Side-chain requirements of a nanobody interface with a Bacillota thioredoxin

The site on this Bacillota thioredoxin poses a mixed chemical problem. Aromatic and aliphatic side chains lie among loops with exposed backbone groups, so a binder must cover nonpolar surface without stranding hydrogen-bond partners. The effects described here have not been tested in the laboratory; all structures and outcomes are model-based predictions.

Target sequence: MTLKKNILNVFLVIMIEEININQLEKLIENKEDFILQISLEQCPYCLELRSIEEDLVTENSITIYEYTVKTKNDNDIDYITSILPSLQYYPSIYKFTDGKFTNELDLSEWNDLEERLINWLDKNKIN

Starting nanobody sequence: QVQLVESGGGLVQPGRSLRLSCAASGYIYRIDYMAWYRQAPGKQRELVASIFINGNTDYADSVKGRFTISRDNGKNTVYLQMNSLKPEDTAVYYCNVNIGLYWGQGTQVTVSS

Predicted starting complex, target first:
């Protein structure tokens, strides 16, 4: 009966929420758990990842906060590199727990990205 | 530890040309973006030209038609061909790889009579 009433199968999507530096600072100050994606404006790898994320369907609601580095404005990049000293490429995806970096999706390999992204998000999802 | 090394700067007369080069001394995983910035005394650092791995380029309005950015992906090297140089092009020119992540020490370009 429940499955037949789920003719409205709820397919959850990844919600990408762009944030500015003040919003990121508040997430950290409040010691929140969150997933942070760092992208570079116009970067081809970032556009490819975004296309994959926008097409993903998941069993759980997942929010990714995204900070996009601007090609003509670097005033905030020093803060980003101070909280993420391991940042070496764009895009990159990090898990924060209690306002601190704790885990990173390994994007040094650019294969099977959809499957790897789903698996990583499921393991690192926020309750 | 990766270092970016700029070369090709110098003192030239107005109307002349210079070619800047920038090479990485070590491994940088996945170079997406390479750029030249410049900073004149008392001014903010400004983007001069950028090139993405897909070949897309962008230029400051003040250099369009005079400067050309290019890259050699096999050598992880970026170039800036600077033609028709003007005194207002006088600055320290900095190489950047992957915005905010890797910067060179800068090379001086002086355009003066």
């Amino acid at each position: 009966m429940t499955l037949k009433k789920n003719i409205l199968n709820v397919f959850l999507v990844i919600m990408i929420e762009e944030i500015n530096i003040n919003q990121l600072e508040k997430l950290i100050e409040n010691k929140e758990d969150f997933i942070l994606q760092i992208s570079l404006e116009q970067c081809p790898y970032c556009l490819e990842l975004r296309s994959i994320e926008e097409d993903l369907v998941t069993e759980n609601s997942i929010t990714i906060y995204e900070y996009t580095v601007k090609t003509k404005n670097d005033n905030d990049i020093d803060y980003i590199t101070s909280i993420l000293p391991s940042l070496q490429y764009y895009p990159s995806i990090y898990k924060f727990t209690d306002g601190k970096f704790t885990n990173e999706l390994d994007l040094s390999e650019w294969n099977d990205l959809e499957e790897r992204l789903i698996n990583w998000l499921d393991k690192n999802k926020i309750n | 530890q990766v270092q970016l090394v700029e070369s090709g700067g110098g003192l030239v007369q107005p109307g002349r040309s210079l070619r800047l080069s920038c090479a990485a001394s070590g491994y940088i995983y996945r170079i997406d973006y390479m750029a030249w910035y410049r900073q004149a005394p008392g001014k903010q650092r400004e983007l001069v030209a950028s090139i993405f791995i897909n070949g897309n380029t962008d230029y400051a309005d003040s250099v369009k038609g005079r400067f050309t950015i290019s890259r050699d992906n096999g050598k992880n090297t970026v170039y800036l061909q600077m033609n028709s140089l003007k005194p207002e092009d006088t600055a320290v020119y900095y190489c950047n790889v992957n915005i905010g992540l890797y910067w060179g020490q800068g090379t001086q370009v002086t355009v003066s009579s």

Numbering is sequential along each chain and follows no antibody scheme. All edits are in the nanobody, and residues of the thioredoxin are marked as the target's. Each mutant is built on and compared with the template, the best design so far, which is initially the starting sequence.

Mutant 1 combines Arg30Lys and Asn98Arg. In CDR1, Arg30 lies against target Tyr45, Tyr89, Leu107 and Trp110 and hydrogen-bonds to the backbone of target Pro91 and Leu107. In CDR3, Asn98 contacts target Tyr90. Probably, the pair leaves the binder binding much less tightly. No reliable complex emerges. Lysine keeps the charge but lacks the flat guanidinium group that can bridge carbonyls, although the bulkier Arg98 may also interfere.

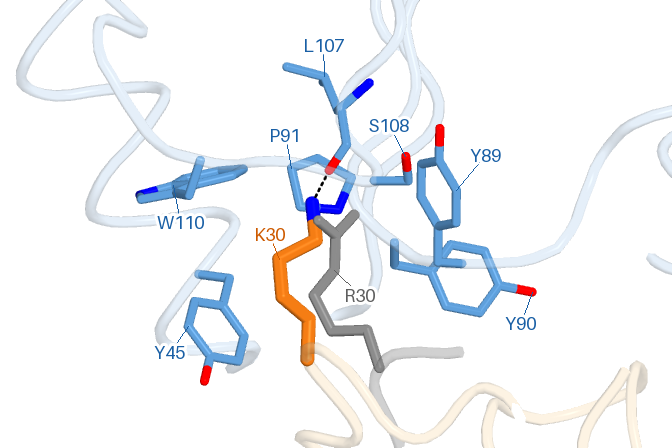
Arg30Lys near target Tyr45, Tyr89 and Trp110, with the old side chain gray, the new one orange and target residues blue. Each close-up shows one of several predicted models, with close polar atoms joined by dashes; the text counts only contacts that most of the models share.

Mutant 2 pairs Arg30Ser, at the same aromatic cluster, with Asp32Phe in CDR1, where the aspartate meets target Cys43, Pro44 and Tyr45. Our model suggests that these edits severely hinder recognition. The binder's placement becomes uncertain. Serine is probably too short for arginine's partners, and phenylalanine may crowd the neighboring space.

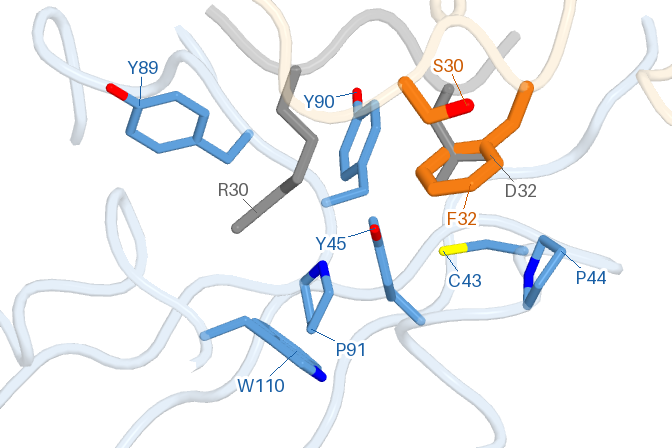
Asp32Phe and Arg30Ser with target Cys43, Pro44, Tyr45 and Tyr89.

Mutant 3 joins Arg30Ile to Ile53Leu in CDR2, where the isoleucine only grazes target Pro44 and Tyr45. Here predicted binding falls sharply, with no dependable pose. Ile30 offers nonpolar surface but no side-chain hydrogen bonds, suggesting that hydrophobicity alone cannot replace arginine.

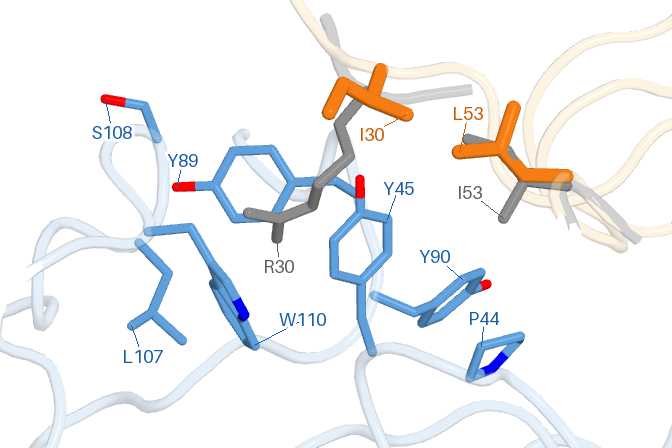
Arg30Ile and Ile53Leu, laid onto the earlier pose, near target Pro44, Tyr45 and Tyr89.

Mutant 4 carries Arg30Ser and Ile99Gly. The CDR3 isoleucine rests on target Leu40, Val69 and Thr71, and its backbone hydrogen-bonds to target Tyr90. For the complex, this is predicted to be a strongly affinity-reducing change. The model finds no convincing arrangement, plausibly because two well-connected side chains are cut back at once.

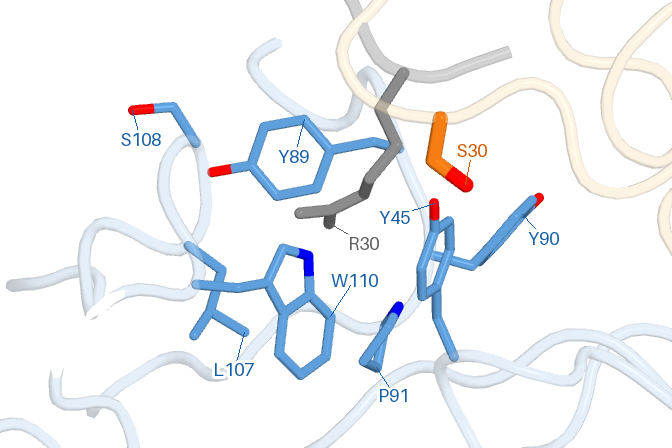
Arg30Ser with target Tyr45, Tyr89, Pro91 and Leu107.

Mutant 5 introduces Asp32Arg, beside target Cys43 to Tyr45, and Leu101Ile in CDR3, where leucine covers target Leu87 through Tyr90. Versus the template, this is probably a far weaker binder. Its pose is unresolved. A long cation may fit poorly so near Arg30, and isoleucine's earlier branch point could disturb CDR3 packing.

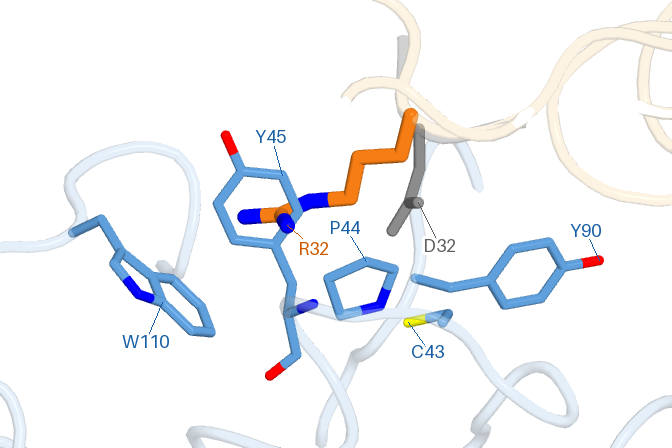
Asp32Arg, laid onto the earlier pose, near target Cys43, Pro44 and Tyr45.

Mutant 6 couples Asp32Lys with Tyr33Thr, replacing a CDR1 ring that touches target Leu40 and Thr71. The binder probably holds the target much less tightly, and no trustworthy complex forms. Charge reversal at position 32 and lost aromatic surface at 33 are both plausible causes.

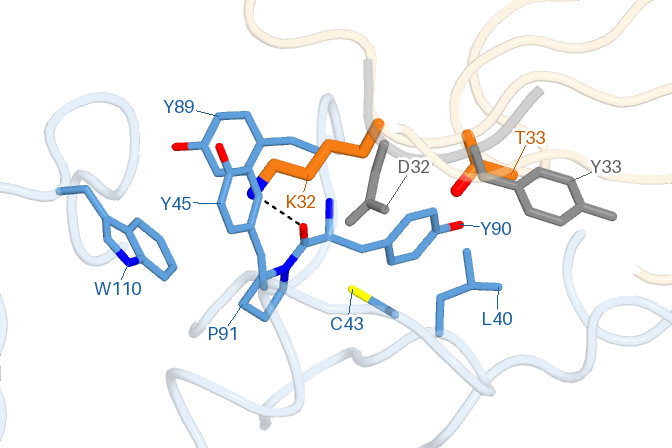
Asp32Lys and Tyr33Thr with target Leu40, Cys43 and Tyr45.

Mutant 7 combines Arg30Ser with Tyr102Ile, at a CDR3 position that just brushes target Gln88. Our model suggests greatly impaired recognition, again without a settled pose. Because Tyr102 makes so little contact, suspicion falls mainly on losing Arg30, though that edit is never made alone.

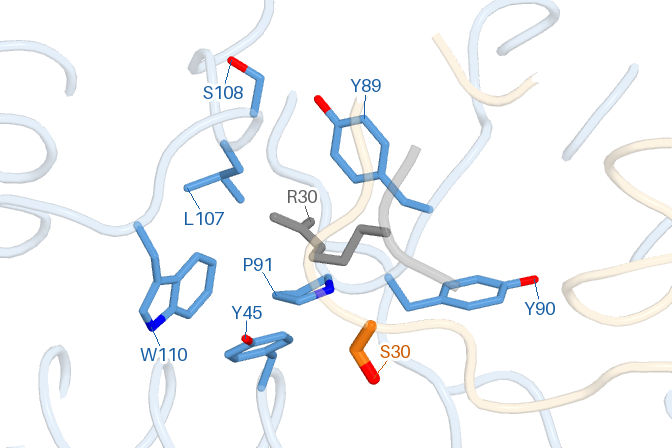
Arg30Ser amid target Tyr45, Tyr89, Leu107 and Trp110.

Mutant 8 contains Tyr29Gln and Asp58Glu. In CDR1, Tyr29 contacts target Tyr89 and Ser108, hydrogen-bonding to the latter's backbone; in CDR2, Asp58 forms a salt bridge with target Lys72. Here predicted binding stays about steady, and the template is retained. Gln29 reproduces the tyrosine's contacts, so a ring seems dispensable in this setting. Glu58 loses the salt bridge and Asp32 leaves target Tyr45, with little net effect.

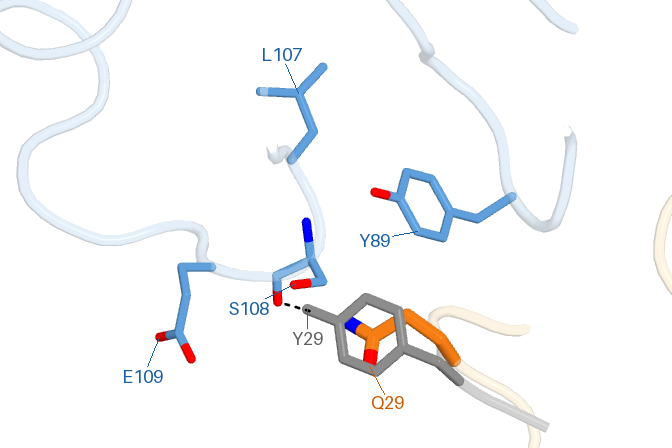
Tyr29Gln with target Tyr89, Leu107 and Ser108.

Mutant 9 makes Tyr33Trp, over target Leu40 and Thr71, and Leu101Tyr, along target Leu87 through Tyr90. This is predicted to be an affinity-enhancing change, and both edits enter the template. Trp33 keeps the same partners, whereas Tyr101 abandons leucine's and merely skims target Asp78. Arg30 and Asp32 gain hydrogen bonds to the target Tyr90 backbone, but Arg30 loses target Pro91 and Trp110, and Tyr29 loses its hydrogen bond. The broader indole may pack better, though these mixed shifts do not clearly explain the gain.

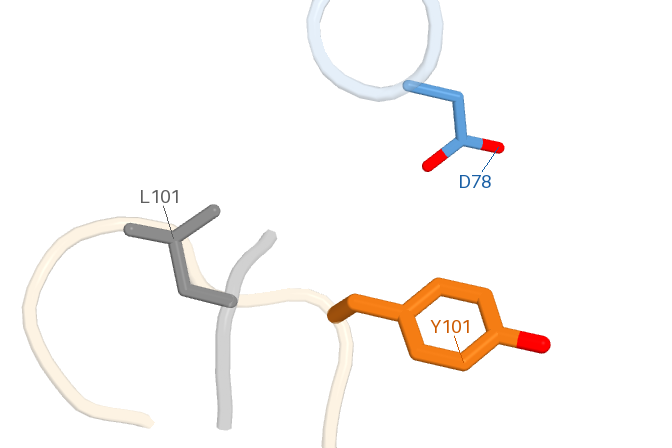
Leu101Tyr near target Asp78, with the old binder laid onto the new pose.

Mutant 10 pairs Tyr29Gln, now beside target Gln88, Tyr89 and Ser108, with Ile99Trp, facing target Leu40, Val69 and Thr71. Against the new template, it is probably much the weaker binder. It cannot be placed reliably. Since Gln29 was tolerated earlier, the likelier cause is an indole too large for the aliphatic patch.

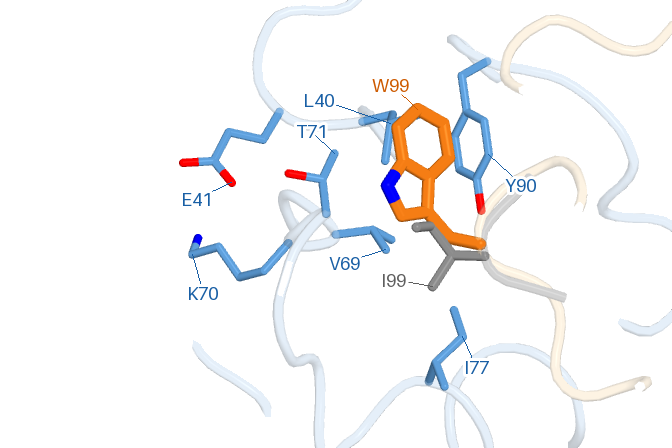
Ile99Trp, laid onto the earlier pose, near target Leu40, Val69, Thr71 and Ile77.

Mutant 11 carries Ile28Leu, at a CDR1 position without persistent target contact, and Trp33Thr, over target Leu40 and Thr71. Probably, these edits loosen binding greatly. No credible pose remains. Both mutants containing Thr33 fare this way, suggesting that the position needs a broad side chain.

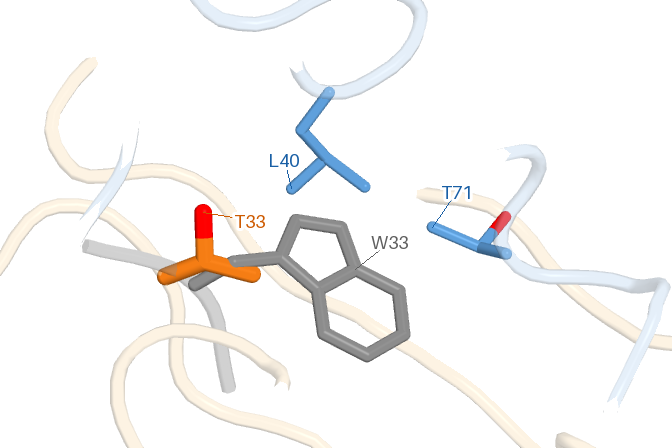
Trp33Thr with target Leu40 and Thr71.

Mutant 12 combines Ile99Leu, on the target's Leu40 patch, with Tyr101Leu, reverting the residue that skims target Asp78. Our model suggests enhanced recognition, and this becomes the template. Leu99 keeps isoleucine's partners, adds target Ile77 and Tyr90, and forms a backbone hydrogen bond to that tyrosine, while Asn98 and Asp32 lose theirs to it. Leu101 regains target Leu87, Gln88 and Tyr90, and Arg30 recovers target Pro91 and Trp110. Closer CDR3 packing is a likely reason, but credit cannot be divided between the edits.

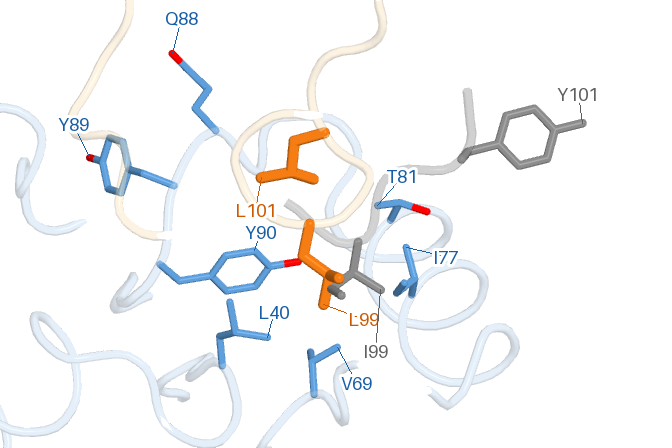
Ile99Leu and Tyr101Leu with target Leu40, Val69, Ile77, Gln88 and Tyr90.

Mutant 13 joins Ile53Thr, where isoleucine now rests on target Pro44 and Tyr45, to Leu99Ala, within the aliphatic patch. Here predicted binding is lower. Thr53 scarcely reaches target Pro44, Ala99 retains only glancing contacts, and Asp32 parts from target Tyr45. A methyl group probably leaves the patch underfilled.

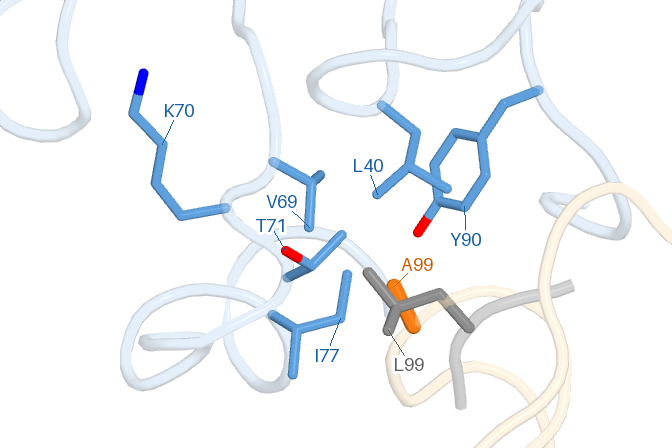
Leu99Ala with target Leu40, Val69, Ile77 and Tyr90.

Mutant 14 contains Asp32Lys and Tyr102Phe. In this template, Asp32 contacts target Cys43 and Tyr45 and hydrogen-bonds to the latter's backbone, while Tyr102 lies on target Gln88. The change is predicted to reduce affinity greatly, leaving no well-defined complex. Lysine cannot accept a hydrogen bond as a carboxylate does, and every replacement of Asp32 has accompanied a large loss.

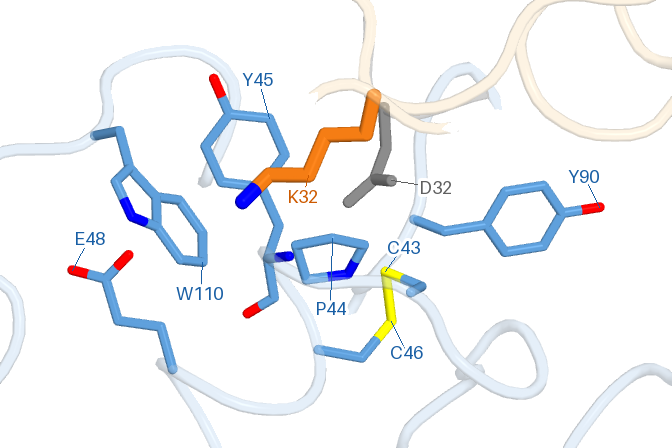
Asp32Lys, laid onto the earlier pose, near target Cys43, Tyr45 and Cys46.

Mutant 15 introduces Tyr29Phe, by target Gln88, Tyr89 and Ser108, and Asn98Pro, where asparagine contacts target Tyr90 and hydrogen-bonds to the target Gln88 backbone. Relative to the template, it is probably the weaker binder. Phe29 makes no lasting contact, and Pro98 keeps target Tyr90 but loses the hydrogen bond. Removing polar groups at either position could account for the decline.

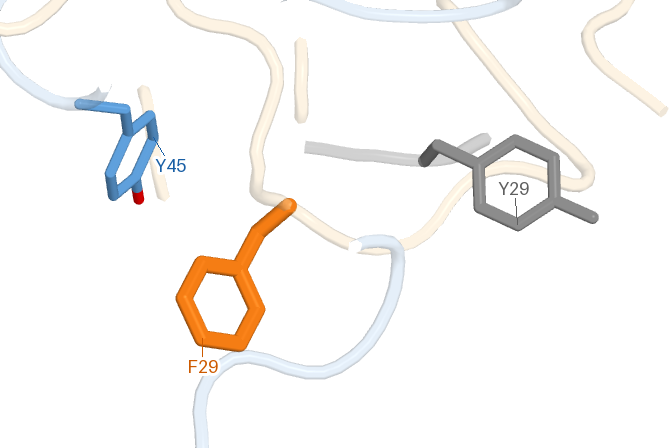
Tyr29Phe with target Tyr45, the old binder laid onto the new pose.

Mutant 16 couples Tyr29Gln, at that same site, with Gly100Arg in CDR3, where glycine lightly touches target Ile77. The binder is expected to bind less tightly. Gln29 now keeps only target Tyr89, and Arg100 finds no stable partner. The reduced contact may matter, or the loop may need glycine's flexibility.

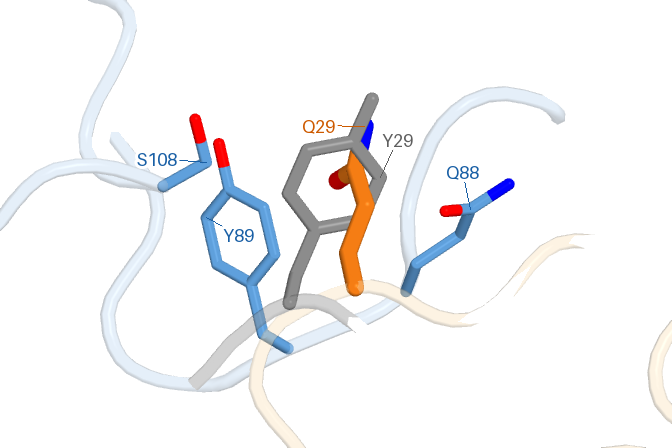
Tyr29Gln with target Gln88, Tyr89 and Ser108.

Mutant 17 makes two CDR2 edits, Asn54Asp against target Pro44 and Asp58Glu at the salt bridge to target Lys72. Our model suggests that they hinder recognition. Asp54 keeps its contact, but Glu58 loses the bridge. That loss was tolerated in mutant 8, so the new charge beside a nonpolar proline may contribute.

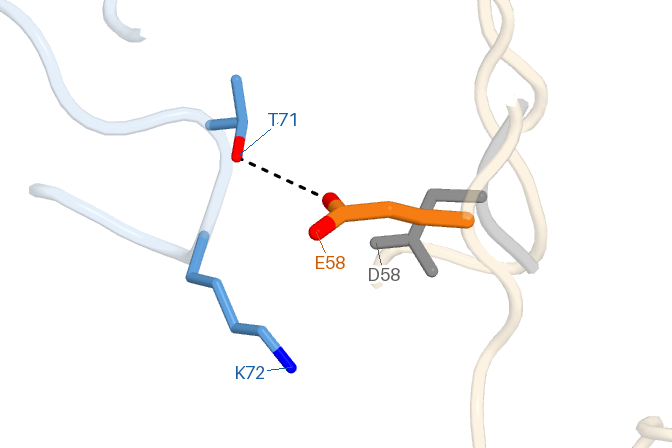
Asp58Glu with target Thr71 and Lys72.

Mutant 18 combines Ile53Thr, next to target Pro44 and Tyr45, with Tyr102Phe, on target Gln88. Here predicted binding rises, and both edits are kept. Phe102 preserves its contact, Thr53 only grazes target Pro44, Tyr29 leaves target Gln88 and Leu99 leaves target Ile77. These contacts do not explain the improvement. It does, however, point to Leu99Ala and Asp32Lys as the likelier liabilities in mutants 13 and 14.

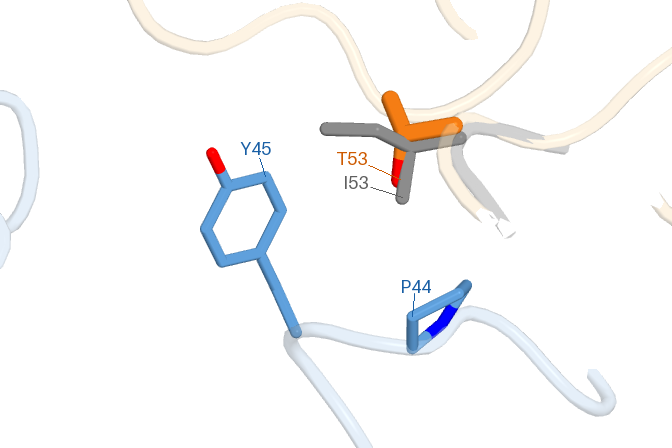
Ile53Thr with target Pro44 and Tyr45.

Mutant 18 is the best design overall, carrying Tyr33Trp, Ile53Thr, Ile99Leu and Tyr102Phe. Its interface is modelled with confidence, and its predicted binding is far better than that of the starting nanobody.

Final nanobody sequence: QVQLVESGGGLVQPGRSLRLSCAASGYIYRIDWMAWYRQAPGKQRELVASIFTNGNTDYADSVKGRFTISRDNGKNTVYLQMNSLKPEDTAVYYCNVNLGLFWGQGTQVTVSS

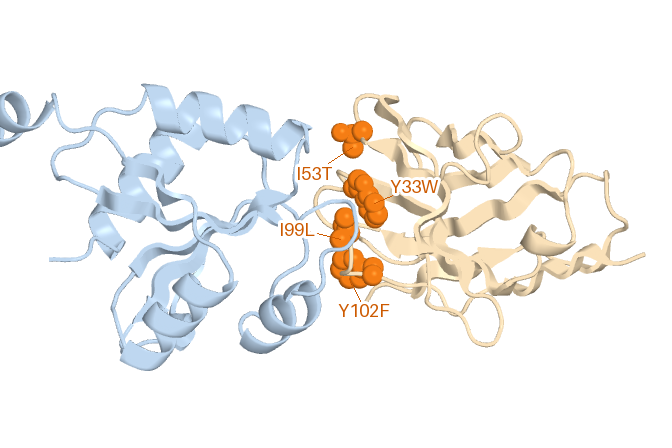
The final complex, with the target pale blue, the binder pale orange and side chains that differ from the start as orange spheres.

Although paired edits limit conclusions about single residues, the predictions favor an interface carried by binder positions 30, 32, 33 and 99. Arginine at 30 supplies both packing among the target's aromatic residues and hydrogen bonds to its backbone. Aspartate at 32 suits the backbone of target Tyr45. Position 33 favors a broad aromatic ring over target Leu40, and 99 a medium aliphatic chain, with leucine in the best design. Around this core, the predictions favor keeping Tyr29, Asn54, Asp58, Asn98, Gly100 and Leu101, and they accommodate Thr53 with Phe102. They disfavor replacing Arg30, placing cationic or bulky residues at 32, shrinking 33 to threonine, and either emptying or overfilling the space at 99.